Engineer: The target is a DUF929 family protein from Ferrimicrobium sp., possibly one domain of it. The site spans several helices and neighbouring strands and loops.

Target: YVGAEFCPYCAAERWAIVGALSKFGTFKGLELMESSSTDVYPNTNTFSFLHASYSSPYLSLVTREIETRTHAPLQTLTTKENDLLQSYDVPPYVPSTQYDGSIPFVDFANKFVIDGASYSPQVLAGLNWQTIAATLSDPTSPVAQSIGGAVNEITATVCVMTHNQPGSVCKTSLIQSLQKKL

Starting 71-residue minibinder: MNKKQIQDLIILAQIIIAQSSSLEEAKKAFADLMKENGASKEEAKIIVEELKKYFPDFKIDSDEELDELLK

Predicted starting complex, target first:
Amino acid sequence: YVGAEFCPYCAAERWAIVGALSKFGTFKGLELMESSSTDVYPNTNTFSFLHASYSSPYLSLVTREIETRTHAPLQTLTTKENDLLQSYDVPPYVPSTQYDGSIPFVDFANKFVIDGASYSPQVLAGLNWQTIAATLSDPTSPVAQSIGGAVNEITATVCVMTHNQPGSVCKTSLIQSLQKKL
Amino acid sequence: MNKKQIQDLIILAQIIIAQSSSLEEAKKAFADLMKENGASKEEAKIIVEELKKYFPDFKIDSDEELDELLK
Repeated sequence: YVGAEFCPYCAAERWAIVGALSKFGTFKGLELMESSSTDVYPNTNTFSFLHASYSSPYLSLVTREIETRTHAPLQTLTTKENDLLQSYDVPPYVPSTQYDGSIPFVDFANKFVIDGASYSPQVLAGLNWQTIAATLSDPTSPVAQSIGGAVNEITATVCVMTHNQPGSVCKTSLIQSLQKKL
Repeated sequence: MNKKQIQDLIILAQIIIAQSSSLEEAKKAFADLMKENGASKEEAKIIVEELKKYFPDFKIDSDEELDELLK
């Protein structure tokens, strides 16, 4: 994962990444944050990966937040991580209609990529963390459908990487059908 | 943990339960979250009571069940 703390699209995607990866492991030290106040989707409420860690028997997570909420430098990509962006955050691995090297960017074991947000941060507009989280208990809400849909897509992708392990997560009819679209 | 850390953990627990496909999956993921983040039994009980407000079906039947999950 490569993103930035200013980016509302990264903010939206972090909800889905957290929801999906929590099925395969456990986050430690996740904090709450909000995106830039000066964006088209200002002050999008989300999690911070900056001081968090992730533990899983199935996968490793590497996160980079390249800039602060105010566009100051934050984390630096390694040479290998820059090479991944140069190799995979470009056509044909991403649509030619998107910015090359755009964020959020997720690489799944050099087999799959996500470029950009899986859902619009507009669905989170004006909602605090507690309202977003509480709305997740209503599966008919636009927030729950957007995050849930993104969670299912990420889960299906990870299940390909793990060879459907664990089976309780991966061997459902929904996740198996989503894998066929990859 | 301080009050802010507990509140942040409640938010994370809500998404975990919402994305769980069964009560047993939810309980296991909750227990793993508590253990990884160093939550005491008393802190875990506070979080369970808060989660019941949003997920009435999220039930840990006893203190003994909670103790077993946190082992």

Analyst: Every structure here, and every gain, loss or neutral effect, is a computational estimate, not a measurement. Each round is compared with the reference, the best design so far.

Engineer: Binder Glu36 touches target Thr26, and binder Phe55 touches target Ser137. What does swapping Glu36 to Met and Phe55 to Lys do to binding?

Analyst: Predicted binding weakens sharply. No reliable bound structure emerges, so contacts cannot explain the loss.

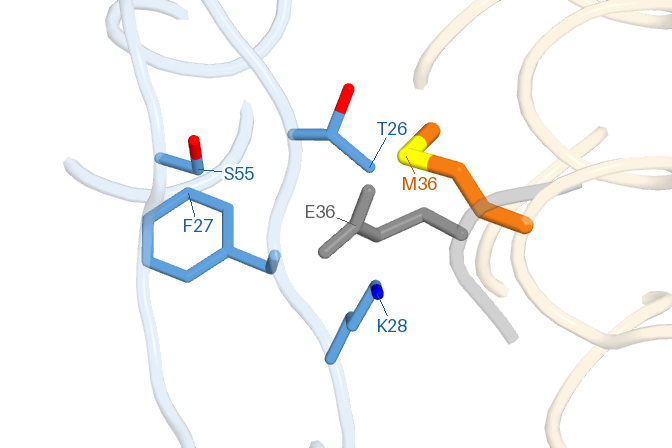
Glu36 to Met near target Thr26, Phe27 and Lys28, with the old side chain gray, the new orange and target residues blue. Here and below, any dashes link polar atoms that lie close in one sampled model; the text counts only contacts that most of the models share.

Engineer: Binder Leu33 rests against target Thr26. Is Leu33 to Phe likely to strengthen binding?

Analyst: No, it is predicted to be neutral. The ring still meets that threonine and finds no new partner.

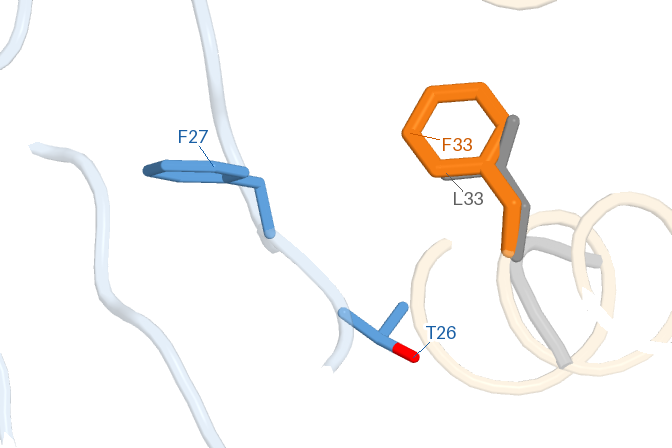
Leu33 to Phe beside target Thr26 and Phe27.

Engineer: Suppose I swap Glu36 to Gly, removing the side chain against target Thr26. What happens?

Analyst: Predicted binding stays put. Glycine only grazes target Thr26 and Lys28, so the glutamate seems dispensable.

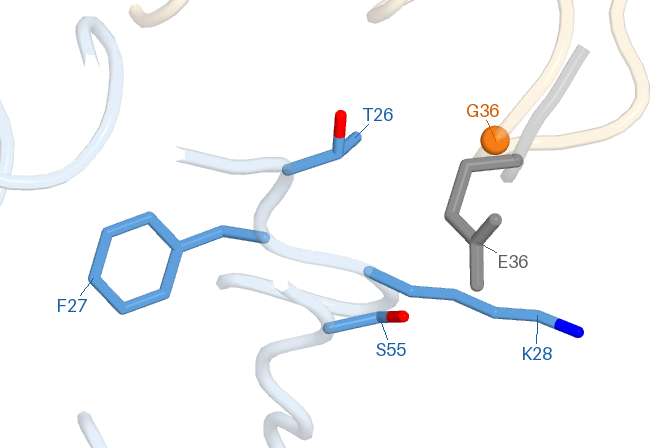
Glu36 to Gly near target Thr26, Phe27 and Lys28.

Engineer: Binder Ile11 contacts target Trp15, Leu32, Phe47, Trp129, Gln130 and Ala133. Is binding diminished by Ile11 to Ala?

Analyst: No, it is undiminished in the prediction. Alanine keeps target Leu32, Phe47 and Trp129, while binder Asp8 gains a possibly compensating hydrogen bond to that leucine's backbone. The starting design remains the reference.

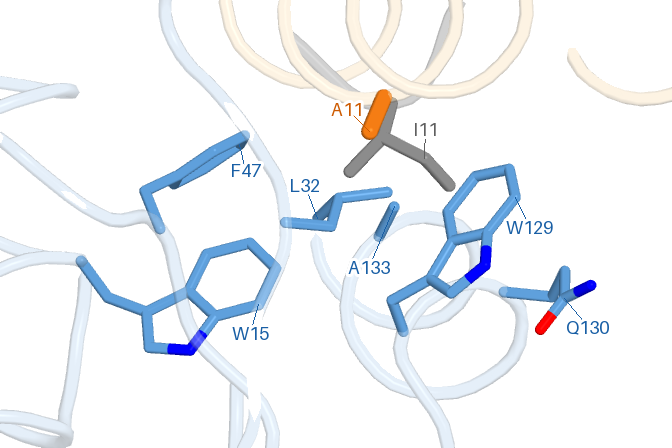
Ile11 to Ala among target Trp15, Leu32, Phe47 and Trp129.

Engineer: Binder Asp8 touches target Leu32. Binder Gln19 meets target Val151 and makes a backbone hydrogen bond to target Lys23. Is binding worse or better with Asp8 to Met and Gln19 to Glu?

Analyst: Better, by prediction, and both swaps enter the reference. Methionine reaches target Leu30, Glu31, Leu32 and Phe47, while glutamate keeps glutamine's contacts. That largely hydrophobic patch plausibly prefers methionine to a charged group, but neither swap is isolated.

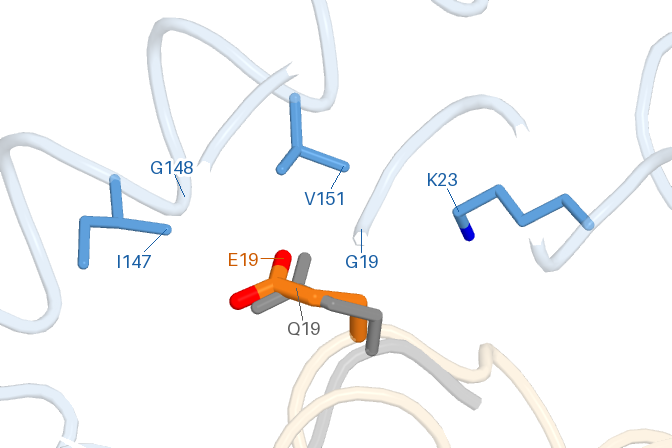
Gln19 to Glu near target Lys23 and Val151.

Engineer: Binder Ser20, in a loop, brushes target Lys23. What does Ser20 to Gln do?

Analyst: It greatly weakens modelled binding. Glutamine finds no lasting partner, and binder Ala18 loses target Leu136. Other contacts form, however, so the size of the drop is unexplained.

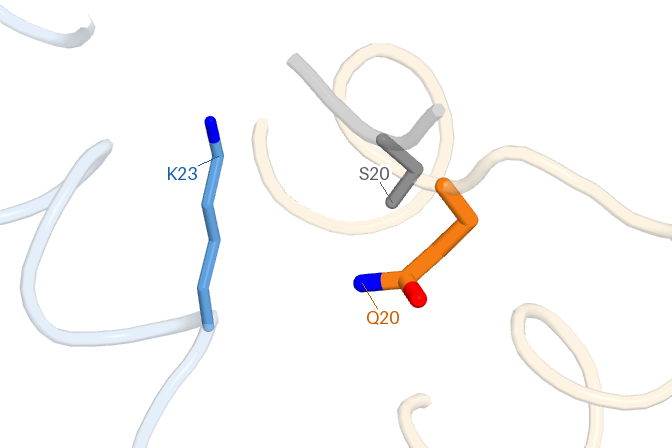
Ser20 to Gln beside target Lys23.

Engineer: Its loop neighbour Ser21 hardly reaches target Ser168 and Thr172. Is Ser21 to Tyr likely to strengthen binding?

Analyst: Yes, a gain is predicted, and the swap is kept. Tyrosine lies against target Lys23, Val169, Thr172, Leu174 and Ile175 and hydrogen bonds to target Asn152. Its ring probably covers nonpolar surface that serine leaves exposed, with the hydroxyl available for a polar partner.

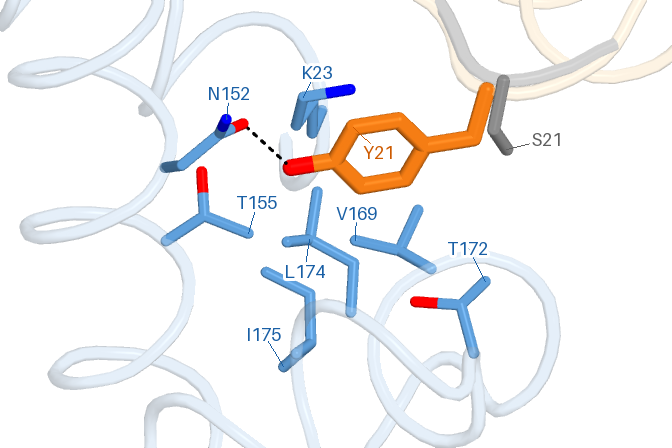
Ser21 to Tyr among target Asn152, Val169, Leu174 and Ile175.

Engineer: Binder Met8 now touches target Leu30 and Leu32, and binder Tyr54 touches target Ala134. If I introduce Met8 to Leu and Tyr54 to Glu, what happens?

Analyst: Computed binding holds steady, so the reference stands. Leucine keeps both partners and adds target Phe47; glutamate keeps the alanine and hydrogen bonds to target Ser137. Both look tolerated, though opposing effects could cancel.

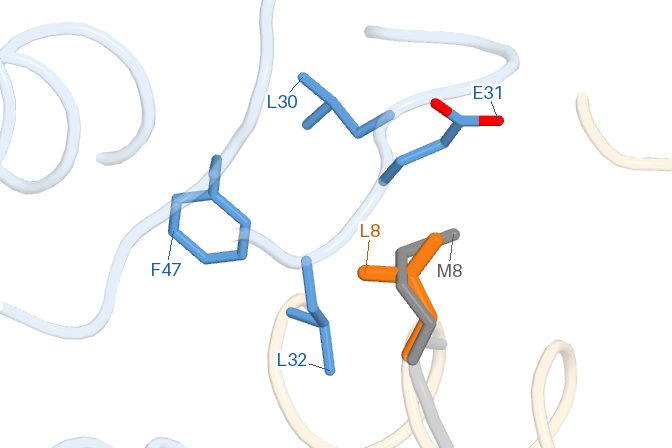
Met8 to Leu near target Leu30, Leu32 and Phe47.

Engineer: Ile15, in the binder's first helix, sits against target Trp15, Gly19 and Leu136. Does Ile15 to Trp diminish binding?

Analyst: Yes, a large loss is predicted. The new ring hydrogen bonds to target Trp15's backbone and extends to target Ile147 and Val151, but binder Ala18, Glu19 and Tyr21 lose packing contacts. Its bulk probably displaces these neighbours.

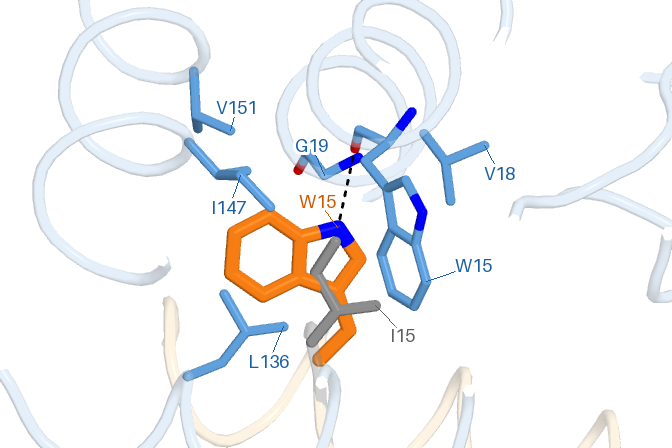
Ile15 to Trp among target Trp15, Gly19, Leu136 and Val151.

Engineer: Leu33, in the binder's second helix, now only skims target Thr26 and Phe27. Is binding worse or better with Leu33 to His?

Analyst: Better, as modelled, and it joins the reference. Histidine contacts target Ser22, Thr26 and Phe27 and hydrogen bonds to Phe27's backbone. Since phenylalanine is neutral here in an earlier design, the polar bond probably matters more than simply having a ring.

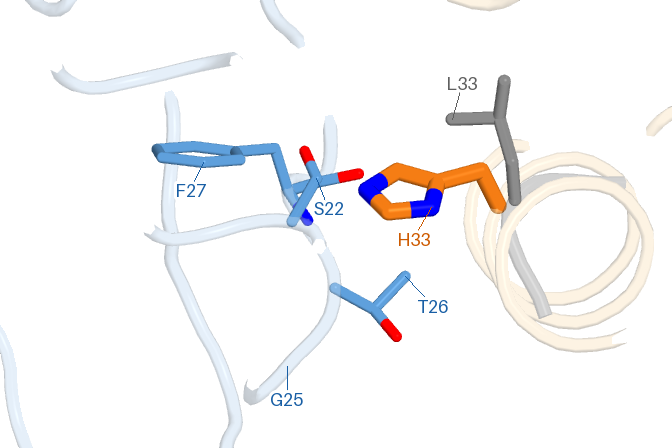
Leu33 to His beside target Ser22, Thr26 and Phe27.

Engineer: Binder Leu12 contacts target Leu30 and Phe47, and binder Ile15 contacts target Trp15, Gly19, Phe47 and Leu136. What do Leu12 to Val and Ile15 to Ala do?

Analyst: They weaken predicted binding. Valine keeps its partners, but alanine loses target Gly19 and Leu136. The smaller pair probably underfills this hydrophobic surface, though their effects cannot be separated.

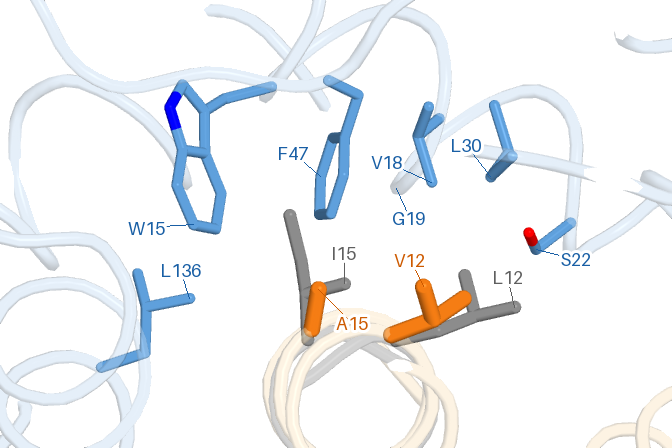
Leu12 to Val and Ile15 to Ala near target Trp15, Leu30, Phe47 and Leu136.

Engineer: Is Leu12 to Phe, at that same contact with target Leu30 and Phe47, likely to strengthen binding?

Analyst: No, it is expected to weaken it. The ring touches target Val18, Phe27 and Leu30 but leaves Phe47, and binder Ile16 loses target Ser22. Shape seems to matter beyond hydrophobicity.

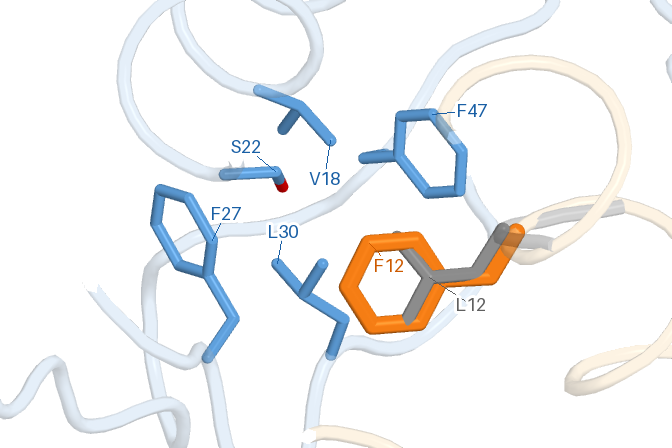
Leu12 to Phe among target Val18, Phe27, Leu30 and Phe47.

Engineer: Binder Glu36 now lies against target Thr26 and Lys28. Say I introduce Glu36 to Asp. What happens?

Analyst: Predicted binding stays level, and the reference is unchanged. Aspartate hydrogen bonds to target Thr26 without evident benefit. As with glycine, this suggests the position contributes little.

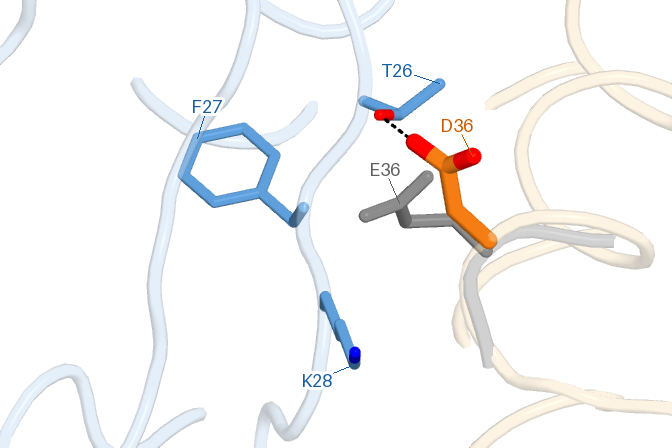
Glu36 to Asp beside target Thr26, Phe27 and Lys28.

Engineer: Binder Met8 touches target Leu30, Glu31 and Leu32, and binder Tyr21 engages target Lys23, Asn152, Val169, Leu174 and Ile175. Is binding diminished with Met8 to Asn and Tyr21 to Asn?

Analyst: Yes, the prediction falls. Binder Asn8 retains only target Leu32, while binder Asn21 makes just glancing contacts and lacks tyrosine's hydrogen bond. Lost hydrophobic coverage at either position could be responsible.

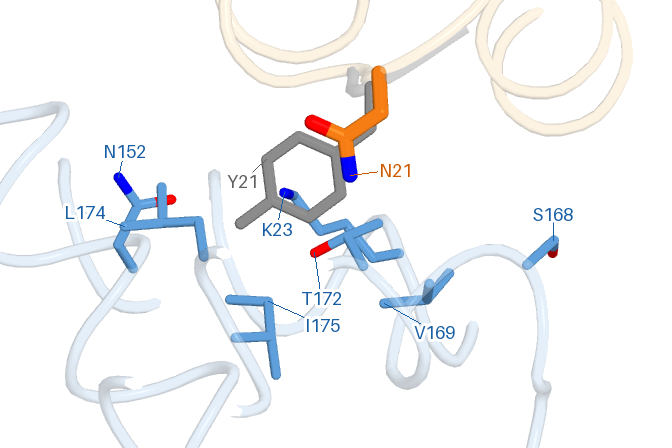
Tyr21 to Asn near target Lys23, Asn152 and Val169.

Engineer: Binder Ile16 meets target Ser22, and binder Ser20 grazes target Lys23. Is binding worse or better with Ile16 to Tyr and Ser20 to Met?

Analyst: Much worse, as computed. Each new side chain contacts the same partner, but binder Tyr21 loses target Lys23 and Leu174, and binder Ile15 loses target Gly19. Added bulk at either position may unseat these neighbours.

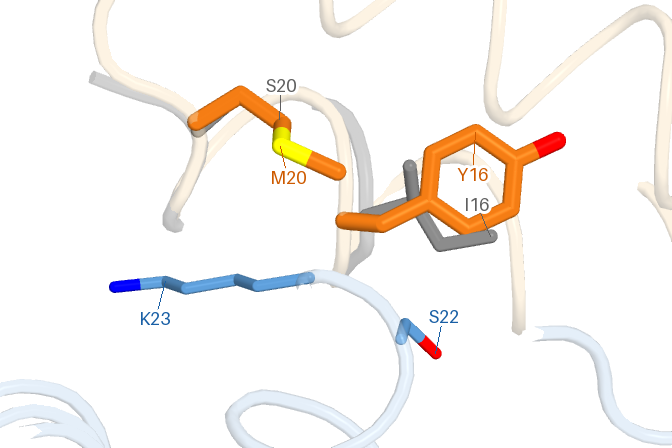
Ile16 to Tyr and Ser20 to Met beside target Ser22 and Lys23.

Engineer: Binder Glu19 contacts target Lys23 and Val151, and binder His33 contacts target Ser22, Thr26 and Phe27. What do Glu19 to Ser and His33 to Leu do?

Analyst: They weaken predicted binding greatly. Serine keeps the backbone hydrogen bond but trades target Val151 for Gly19, and leucine loses the bond to target Phe27. Undoing the histidine gain probably explains some of the drop; serine's share is unknown.

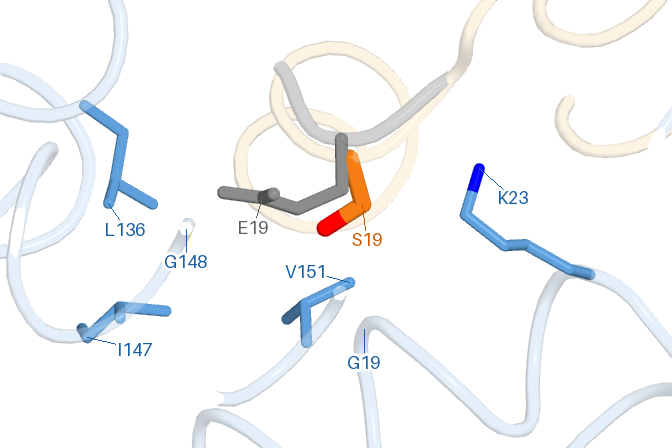
Glu19 to Ser near target Gly19, Lys23 and Val151.

Engineer: Which design is best overall?

Analyst: The one carrying Asp8 to Met, Gln19 to Glu, Ser21 to Tyr and Leu33 to His. It is predicted to bind far better than the start, with a confidently modelled interface.

Final sequence: MNKKQIQMLIILAQIIIAESYSLEEAKKAFADHMKENGASKEEAKIIVEELKKYFPDFKIDSDEELDELLK

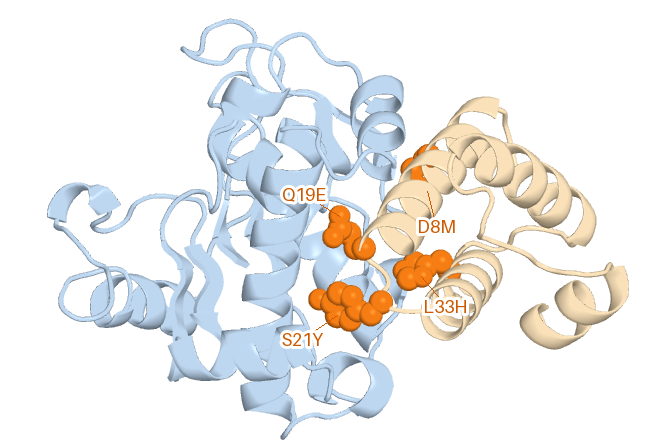
The final complex, with the target pale blue, the binder pale orange and the changed side chains as orange spheres.

Engineer: What does this target want from a binder?

Analyst: The predictions favor medium-sized aliphatic side chains on the binder's first helix, with Leu12 and Ile15 covering target Trp15, Leu30, Phe47 and Leu136. Methionine or leucine at binder position 8 and glutamate at 19 also seem suitable, though that evidence comes from paired swaps.

The clearest predicted gains combine packing with a hydrogen bond: binder Tyr21 on the patch around target Val169 and Asn152, and binder His33 at target Phe27's backbone. Binder position 11 tolerates alanine, and 36 tolerates glycine or aspartate.

The predictions argue against aromatic bulk at binder positions 12 and 15, shrinking both together, or lengthening Ser20. Changes at binder Ile16 and Phe55 deserve caution, since each appears only in a pair with a large predicted loss.